# Shaping a nanobody against MIRO3

The starting design is a nanobody that has no settled position on its target, mitochondrial Rho GTPase 3 (MIRO3) of Arabidopsis thaliana. All structures and binding effects described here are computed, not measured.

Target sequence: RKVVQCFVFGPKNAGKSALLNQFIGRSYDDDSNNNNGSTDEHYAVNMVKEPGVISDTDKTLVLKEVRIKDDGFMLSKEALAACDVAIFIYDSSDEYSWNRAVDMLAEVATIAKDSGYVFPCLMVAAKTDLDPFPVAIQESTRVTQDIGIDAPIPISSKLGDVSNLFRKILTAAEN

Starting nanobody: QLQLVESGGGLVQAGGSLRLSCTASGRTYSMGWFRQGPGKEREFVASISWSGGKTYYADSVKGRFTISRDNAKNTLYLQMNSLKSEDTAVYYCAADRSLYYSQWSDYDYWGKGTRVTVSS

Predicted complex (target, then binder):
Amino acid sequence: RKVVQCFVFGPKNAGKSALLNQFIGRSYDDDSNNNNGSTDEHYAVNMVKEPGVISDTDKTLVLKEVRIKDDGFMLSKEALAACDVAIFIYDSSDEYSWNRAVDMLAEVATIAKDSGYVFPCLMVAAKTDLDPFPVAIQESTRVTQDIGIDAPIPISSKLGDVSNLFRKILTAAEN
Amino acid sequence: QLQLVESGGGLVQAGGSLRLSCTASGRTYSMGWFRQGPGKEREFVASISWSGGKTYYADSVKGRFTISRDNAKNTLYLQMNSLKSEDTAVYYCAADRSLYYSQWSDYDYWGKGTRVTVSS
């Protein structure tokens, strides 16, 4: 059995907490990590089956929400050493949210390069049940191509189907 | 091919101000200003993230210089106040077209520079 640590970045109100709640099927509000003794992060843990690979092997996926502070995210460089996959969530209806997510990706990539860490990065387009901001699909496709990552993975917390994202996170971690 | 063109350099007295501009011929992500004084190695001055939400400054210019950008015009700015003789240098605009983290800190494109001379 393997544990995959996924760090969840993204600006405020992009849907980070909602994703963690969907991952565990409800609220994670009484878990030991939630407001339990000065931690700046939330996490959610669940088992995920990895279709199309060794079918009898379960994977444990940990989603660790990275909190935002004034001029950065609240995560030490040392904590980033545990990252197996980084995802960057943005509100697909909000161009400001997109711009901030791109900035966060750039910051994390710089820290990773400076520290010698190597892990895949994925963009996640949240709230796809809303109208996207003008040119959102064209802009996100071009930027992800320019930086050499896959096109953003769409999710909708209103529709409740995020299982495709979890499978893609596991696939990225294996490569 | 991406081109960067600086402007706004010139002669100014100590204590004065200048504003440098750099116009890019296409999309850029991280952008920054570097400078090279006579007989010195090129040194970092300031950089700015794509959204403009993050700015970084060399200690020698903090509080005196302000970097900004206008992505609609593909233009980077450097407002230089309280200029000192040691600010005399050729100022270069630099840009990165890739956010891929393995190349994030390496600026791929450079302008030809604009000269700033601060007289005492």

Numbering runs sequentially along each chain, not by an antibody scheme. Target residues are always marked as such, and all others belong to the nanobody. Each candidate is built from, and compared with, the best version so far, called the working design.

## The CDR2 and CDR3 loops

What does Lys54Asn + Ser98Lys do? It fares just as poorly in silico as the start. The edits remove a positive charge from CDR2 and add one to CDR3, but neither design docks reliably enough to reveal contacts.

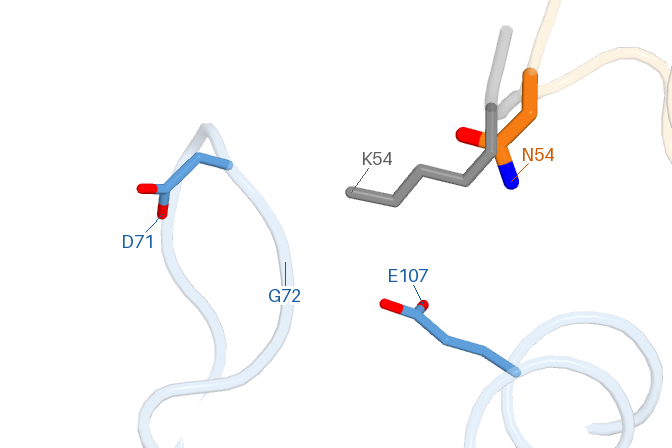
Lys54Asn, with the old side chain in gray, the new one in orange, and target Asp71, Gly72 and Glu107 in blue. Here and below, any dashes link polar atoms that lie close in one sampled model; some don't hold up in repeat predictions, and the text doesn't count them.

How does Lys54Ser + Leu99Met fare? Predicted binding stays equally poor. With a small hydroxyl side chain in CDR2 and a more flexible hydrophobic one in CDR3, the placement remains uncertain.

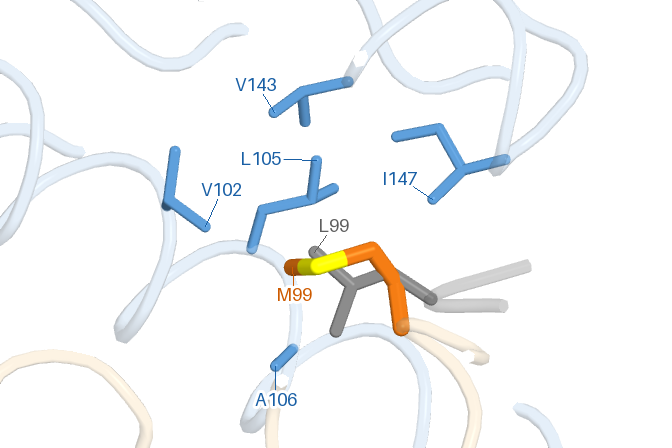
Leu99Met, with target Val102, Leu105, Ala106, Val143 and Ile147.

What about Lys54Ser + Ser98Pro? Again, no change in affinity is expected. Proline restricts the backbone, but no definite binding position emerges.

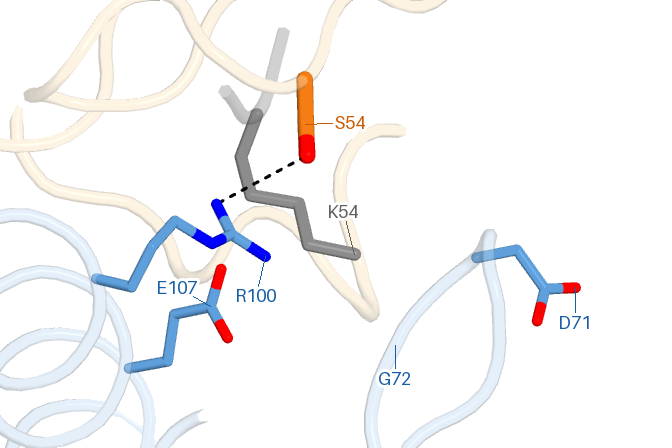
Lys54Ser, with target Asp71, Gly72, Arg100 and Glu107.

What follows from Trp50Tyr + Lys54Ser? It ties with the starting design in silico. Exchanging an indole for a smaller phenol while shortening residue 54 leaves the docking unresolved.

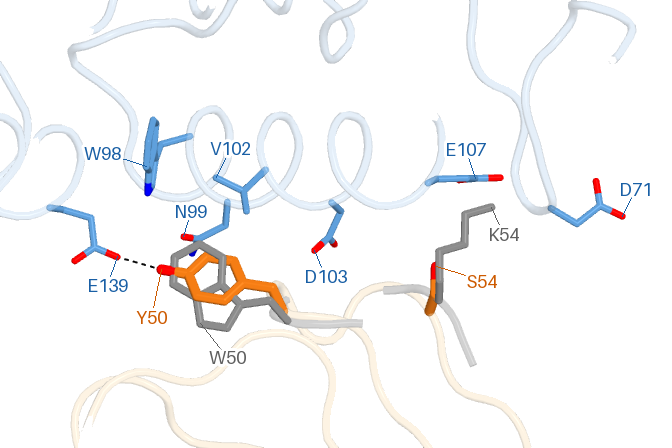
Trp50Tyr + Lys54Ser, with target residues including Trp98, Asp103, Glu107 and Glu139.

How does Lys54Ser + Ser98Thr compare? It outperforms the start in silico and becomes the working design. Its placement is still uncertain, so contacts cannot explain the gain. Lys54Ser brings no benefit with its earlier partners, which suggests that Thr98 or the pairing matters.

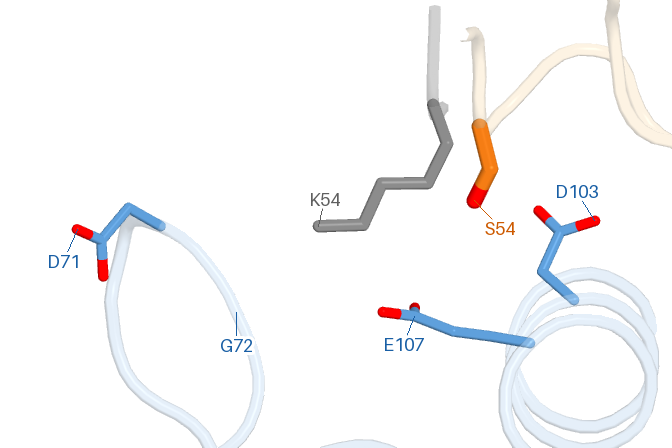
Lys54Ser, with target Asp71, Gly72, Asp103 and Glu107.

What happens with Ser30Ala + Trp50Tyr + Asp96Ser + Thr98Ser + Trp104His? This candidate is expected to enhance affinity greatly, and all five edits carry forward, returning position 98 to serine. The nanobody now takes a definite position on a helical face of MIRO3. Tyr50 hydrogen-bonds to target Trp98 and Glu139 and rests against target Val102 and Val143, a mixed patch suited to a ring with a polar tip. The other four edited residues make no lasting target contact, though that does not isolate Tyr50 as the cause.

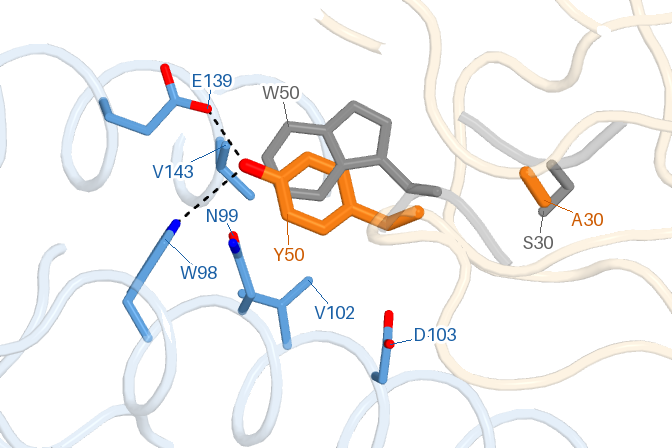
Trp50Tyr + Ser30Ala, with target Trp98, Asn99, Val102, Asp103, Glu139 and Val143.

## The target's helical face and its rim

What is the effect of Ser47Arg + Arg97Gln? It slightly underperforms in silico and is dropped. Position 47 stays clear of the target, and residue 97 only grazes target Asp146 in either form. Elsewhere, Tyr50 loses its bond to target Trp98 and its packing against target Val143, while Leu99 leaves target Val102. These indirect losses may explain the dip.

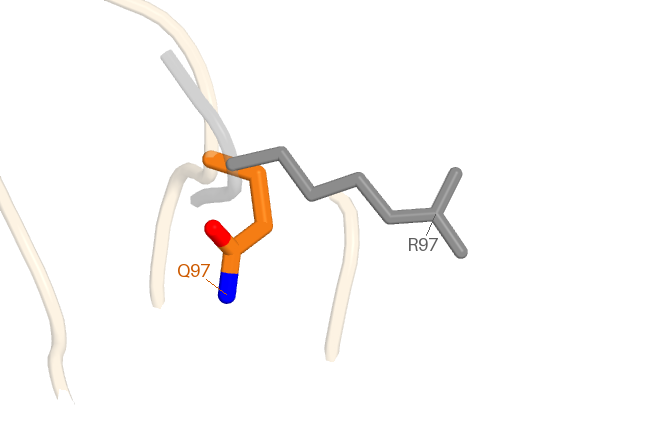
Arg97Gln, with no target residue close enough to draw.

How does Gln103Asn fare? It probably underperforms in silico and is not kept. Glutamine only brushes target Asp114, whereas the shorter asparagine hydrogen-bonds to it. Tyr50 gains a backbone bond to target Asp103 but loses its bond to target Trp98. A new hydrogen bond at the rim need not improve the whole interface.

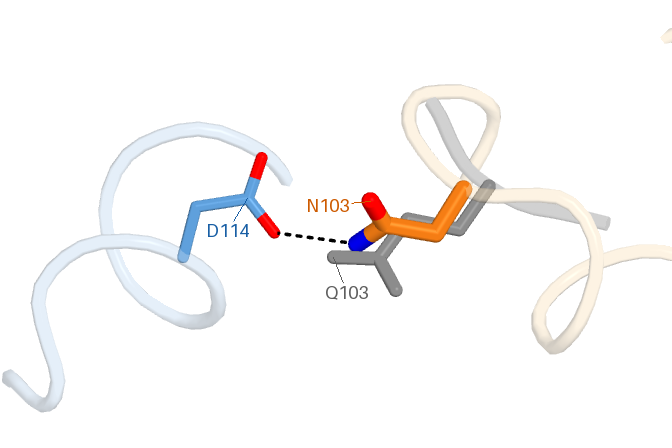
Gln103Asn, with target Asp114.

What does Ser51His + Tyr109Ser do? Predicted affinity is about the same, so the working design stands. Ser51 lies against target Asn99 and bonds to target Asp103 through both side chain and backbone. Histidine keeps the packing and backbone bond, hydrogen-bonds to target Asn99 and reaches target Val102. Neighboring residues gain bonds too, but Tyr50 loses contact with target Trp98, Val102 and Val143, so the changes plausibly cancel. Residue 109 has no stable contact either way.

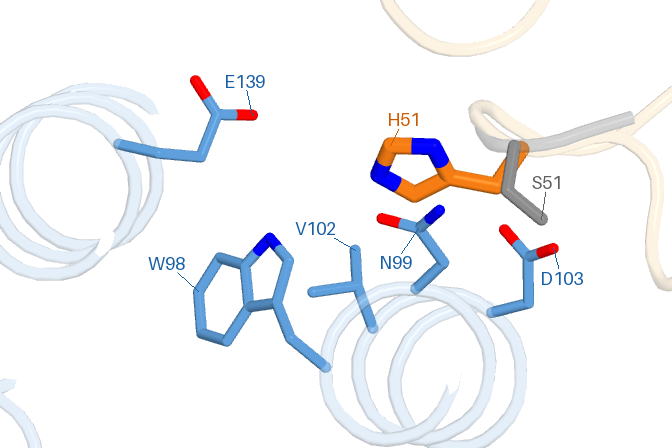
Ser51His, with target Trp98, Asn99, Val102, Asp103 and Glu139.

And Ser47Arg + Tyr109Ser? It roughly matches the working design in silico and is set aside. Neither position engages the target. Leu99 gains contacts with target Ala109 and Thr110, perhaps offsetting losses at Tyr50 and Gly53.

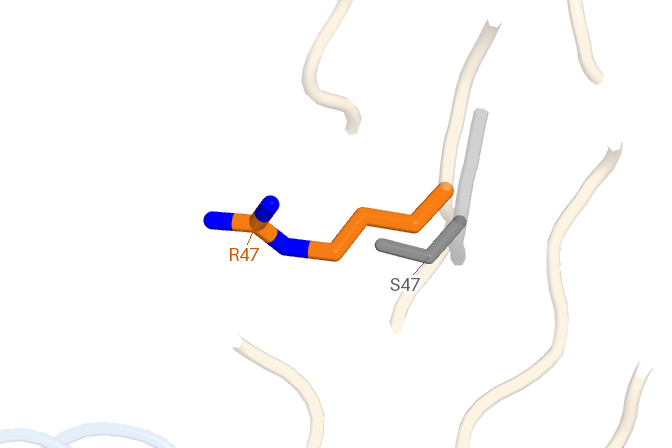
Ser47Arg, with no target residue near enough to show.

What comes of Ser51Tyr + Arg97Gln + His104Pro? It is expected to enhance affinity and becomes the working design. Tyr51 gives up serine's side-chain bond to target Asp103 but keeps the backbone bond. It lies against target Trp98, Asn99, Val102 and Asp103, and takes over the hydrogen bonds to target Trp98 and Glu139 from Tyr50, which also leaves target Val102. Residue 97 still only skims target Asp146, and residue 104 stays out of contact. The broader fit of Tyr51 is the likeliest explanation, although the three edits arrive together.

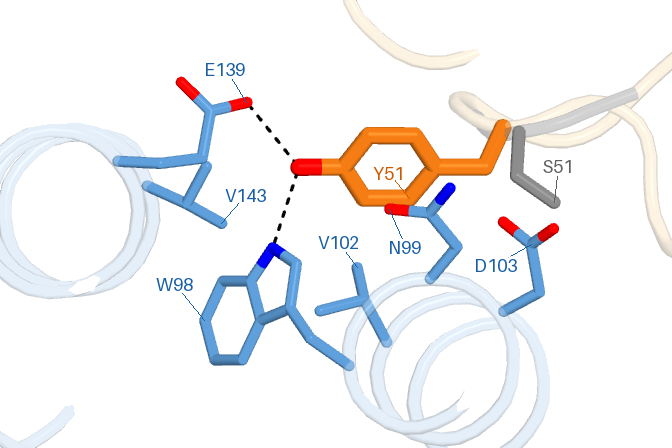
Ser51Tyr, with target Trp98, Asn99, Val102, Asp103, Glu139 and Val143.

How does Ser47Arg + Tyr109Ser behave on this background? Expected affinity hardly moves, and the pair is not retained. Both positions still lack stable contacts. Leu99 trades target Ile147 for target Ala109, and Tyr100 slips off target Thr110.

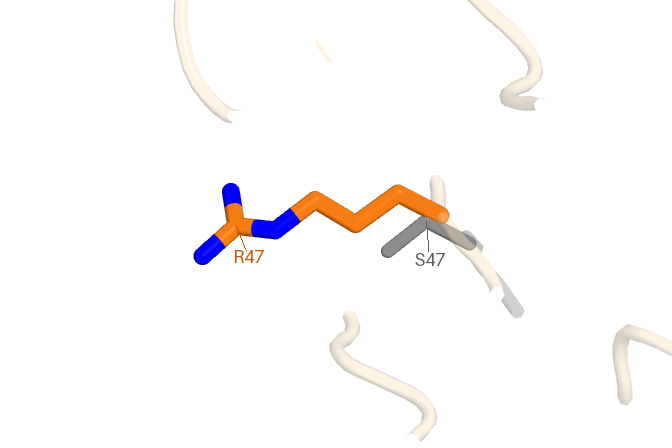
Ser47Arg, with no target residue in drawing range.

## CDR1, CDR2 and the loop bases

What does Gly26Glu + Ala30Met do? It is expected to reduce affinity sharply and is discarded. Neither position holds a target contact before or after. However, Tyr29 stops packing against target Val143 and Asp146 and bonds to target Arg142, while Ser49 loses its packing against target Asp103. The two larger side chains may reshape CDR1 at a cost that new contacts elsewhere do not repay.

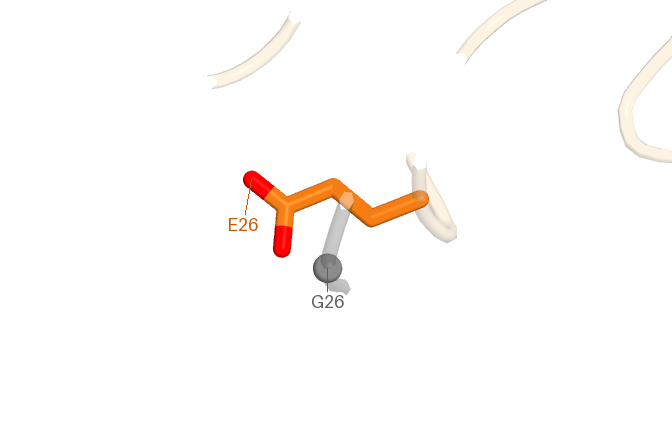
Gly26Glu, with no target residue close enough to draw.

What about Gly26Glu + Ser47Arg? It performs about the same in silico, leaving the working design unchanged. Glu26 makes no lasting contact, and Arg47 now brushes target Thr110 and Asp114. Tyr29 keeps its packing and adds target Ile147. Glu26 thus appears tolerable in this company.

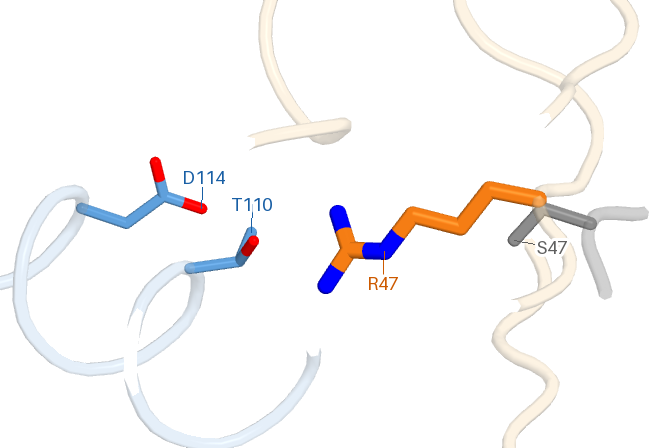
Ser47Arg, with target Thr110 and Asp114.

How does Tyr29Ile + Tyr51Leu compare? It underperforms by a wide margin in silico, so both tyrosines stay. Ile29 touches target Asp146 and Ile147 but lacks tyrosine's hydrogen bond to the former and its packing against target Val143. Leu51 retains only packing against target Asn99 and Val102. Arg27 also loses its salt bridge to target Glu139. Although Tyr50 gains contacts, purely hydrophobic side chains seem poor substitutes here. The cost cannot be divided between the two edits.

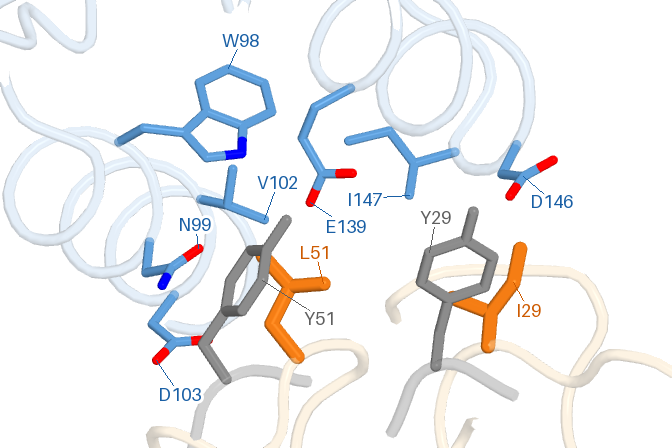
Tyr29Ile + Tyr51Leu, with target residues including Trp98, Val102, Glu139, Asp146 and Ile147.

What does Ser47Arg do alone? It is expected to enhance affinity slightly and carries forward. Unlike serine, the long arginine just reaches target Thr110. Tyr29 adds packing against target Ile147, Leu99 shifts from that residue to target Ala109, and Tyr101 gains a backbone bond to target Thr110 as Tyr100 moves off it. The same shifts accompany Gly26Glu + Ser47Arg without a gain, so any benefit seems small and easily masked by partner edits.

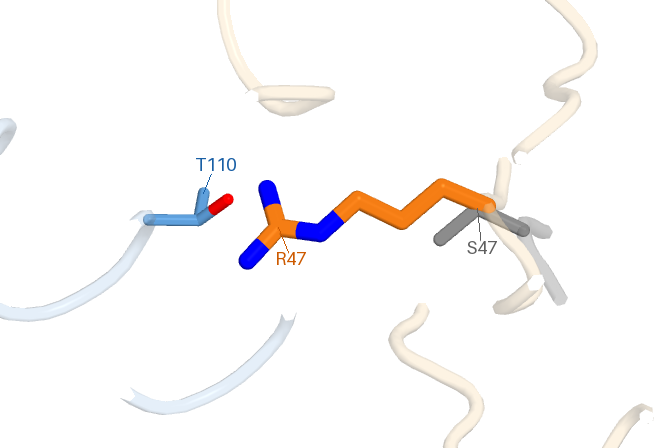
Ser47Arg, with target Thr110.

What does Ala30Met do alone? Predicted affinity is essentially unchanged, and alanine stays. Methionine reaches target Ala106, which alanine does not, but Leu99 loses that same contact while gaining others. The earlier drop with Gly26Glu + Ala30Met may therefore reflect the combination, or the absence of Arg47.

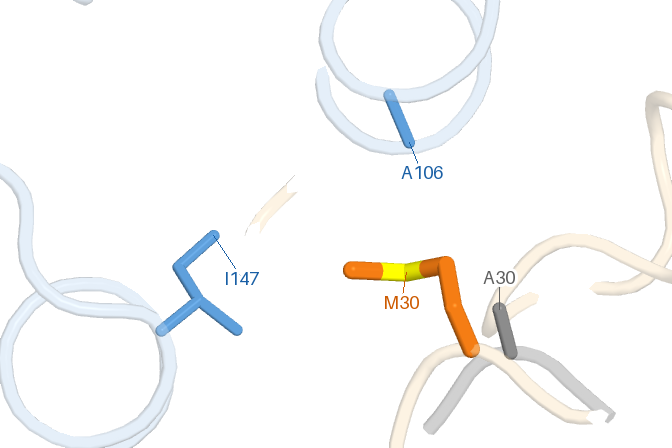
Ala30Met, with target Ala106 and Ile147.

How does Ala95Arg fare? It is expected to reduce affinity and is dropped. Neither side chain contacts the target steadily, yet Arg27 switches its salt bridge from target Glu139 to target Asp146, and Tyr29 leaves target Val143. A bulky, charged residue at the base of CDR3 may disturb neighboring CDR1.

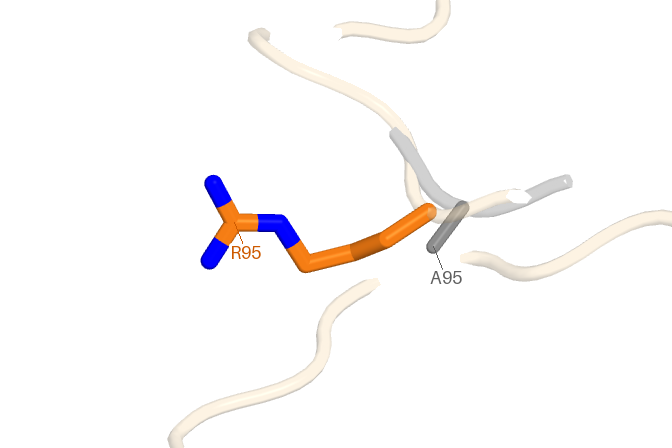
Ala95Arg, with no target residue near enough to show.

What results from Tyr51Ser + Ser96Thr + Tyr109Ser? It underperforms severely in silico and is not kept. Ser51 regains its side-chain bond to target Asp103 but cannot reach target Trp98, Val102 or Glu139. Tyr50 picks up the latter two, yet Gly52 and Gly53 lose their backbone bonds to target Asp103, and Ser54 its bond to target Glu107. Positions 96 and 109 remain out of contact, and Tyr109Ser otherwise appears in neutral candidates. Losing the ring at 51 is the likely cause, though Ser96Thr may contribute.

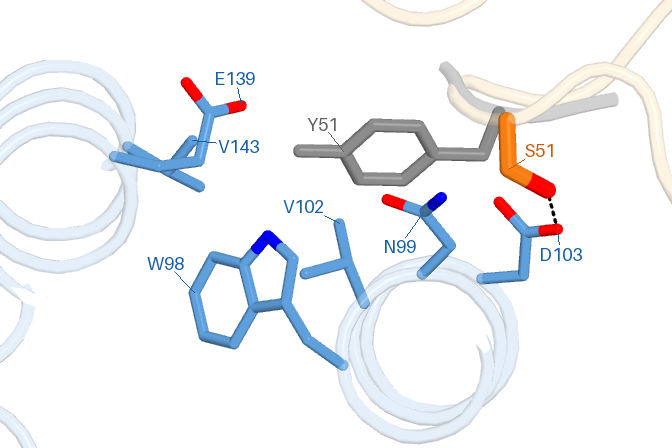
Tyr51Ser, with target Trp98, Asn99, Val102, Asp103, Glu139 and Val143.

## The whole interface

The best design overall is the candidate made by adding Ser47Arg alone. Relative to the start, it carries Ser30Ala + Ser47Arg + Trp50Tyr + Ser51Tyr + Lys54Ser + Asp96Ser + Arg97Gln + Trp104Pro. It far outperforms the starting design in silico and has a confidently predicted interface.

Final nanobody: QLQLVESGGGLVQAGGSLRLSCTASGRTYAMGWFRQGPGKEREFVARISYYGGSTYYADSVKGRFTISRDNAKNTLYLQMNSLKSEDTAVYYCAASQSLYYSQPSDYDYWGKGTRVTVSS

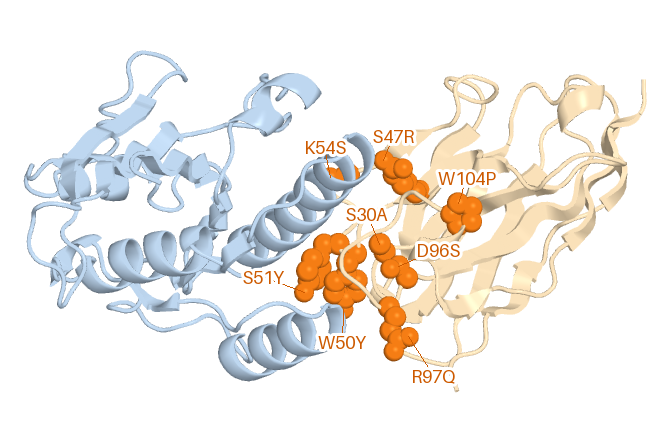
The final complex, with the target in pale blue, the nanobody in pale orange and side chains that differ from the start as orange spheres.

In CDR2, the predictions favor tyrosine at 51, with its ring against target Trp98, Asn99 and Val102 and its hydroxyl able to bond to target Trp98 and Glu139. Around it, Ser49 and backbone bonds from residues 50 to 53 hold target Asp103, while the small, polar Ser54 meets target Glu107.

In CDR1, the favored arrangement has Tyr29 covering target Val143 and Ile147 and bonding to target Asp146, with the positive Arg27 paired to target Glu139. In CDR3, the hydrophobic and aromatic Leu99, Tyr100 and Tyr101 cover the target helix from Leu105 to Lys113. Beside them, Ser102 bonds to target Asp114, and Asp106 forms a salt bridge with target Lys113. Most of these roles rest on the modelled structure, without isolated edits to test them. Arginine at 47 adds a small predicted benefit.

The predictions argue against replacing the tyrosines at 29 and 51 together with aliphatic residues, shrinking 51 back to serine, placing arginine at 95, combining Glu26 with Met30 and, probably, shortening Gln103. Above all, they favor side chains that both pack and hydrogen-bond on this helical face, supported by loop residues that leave those contacts undisturbed.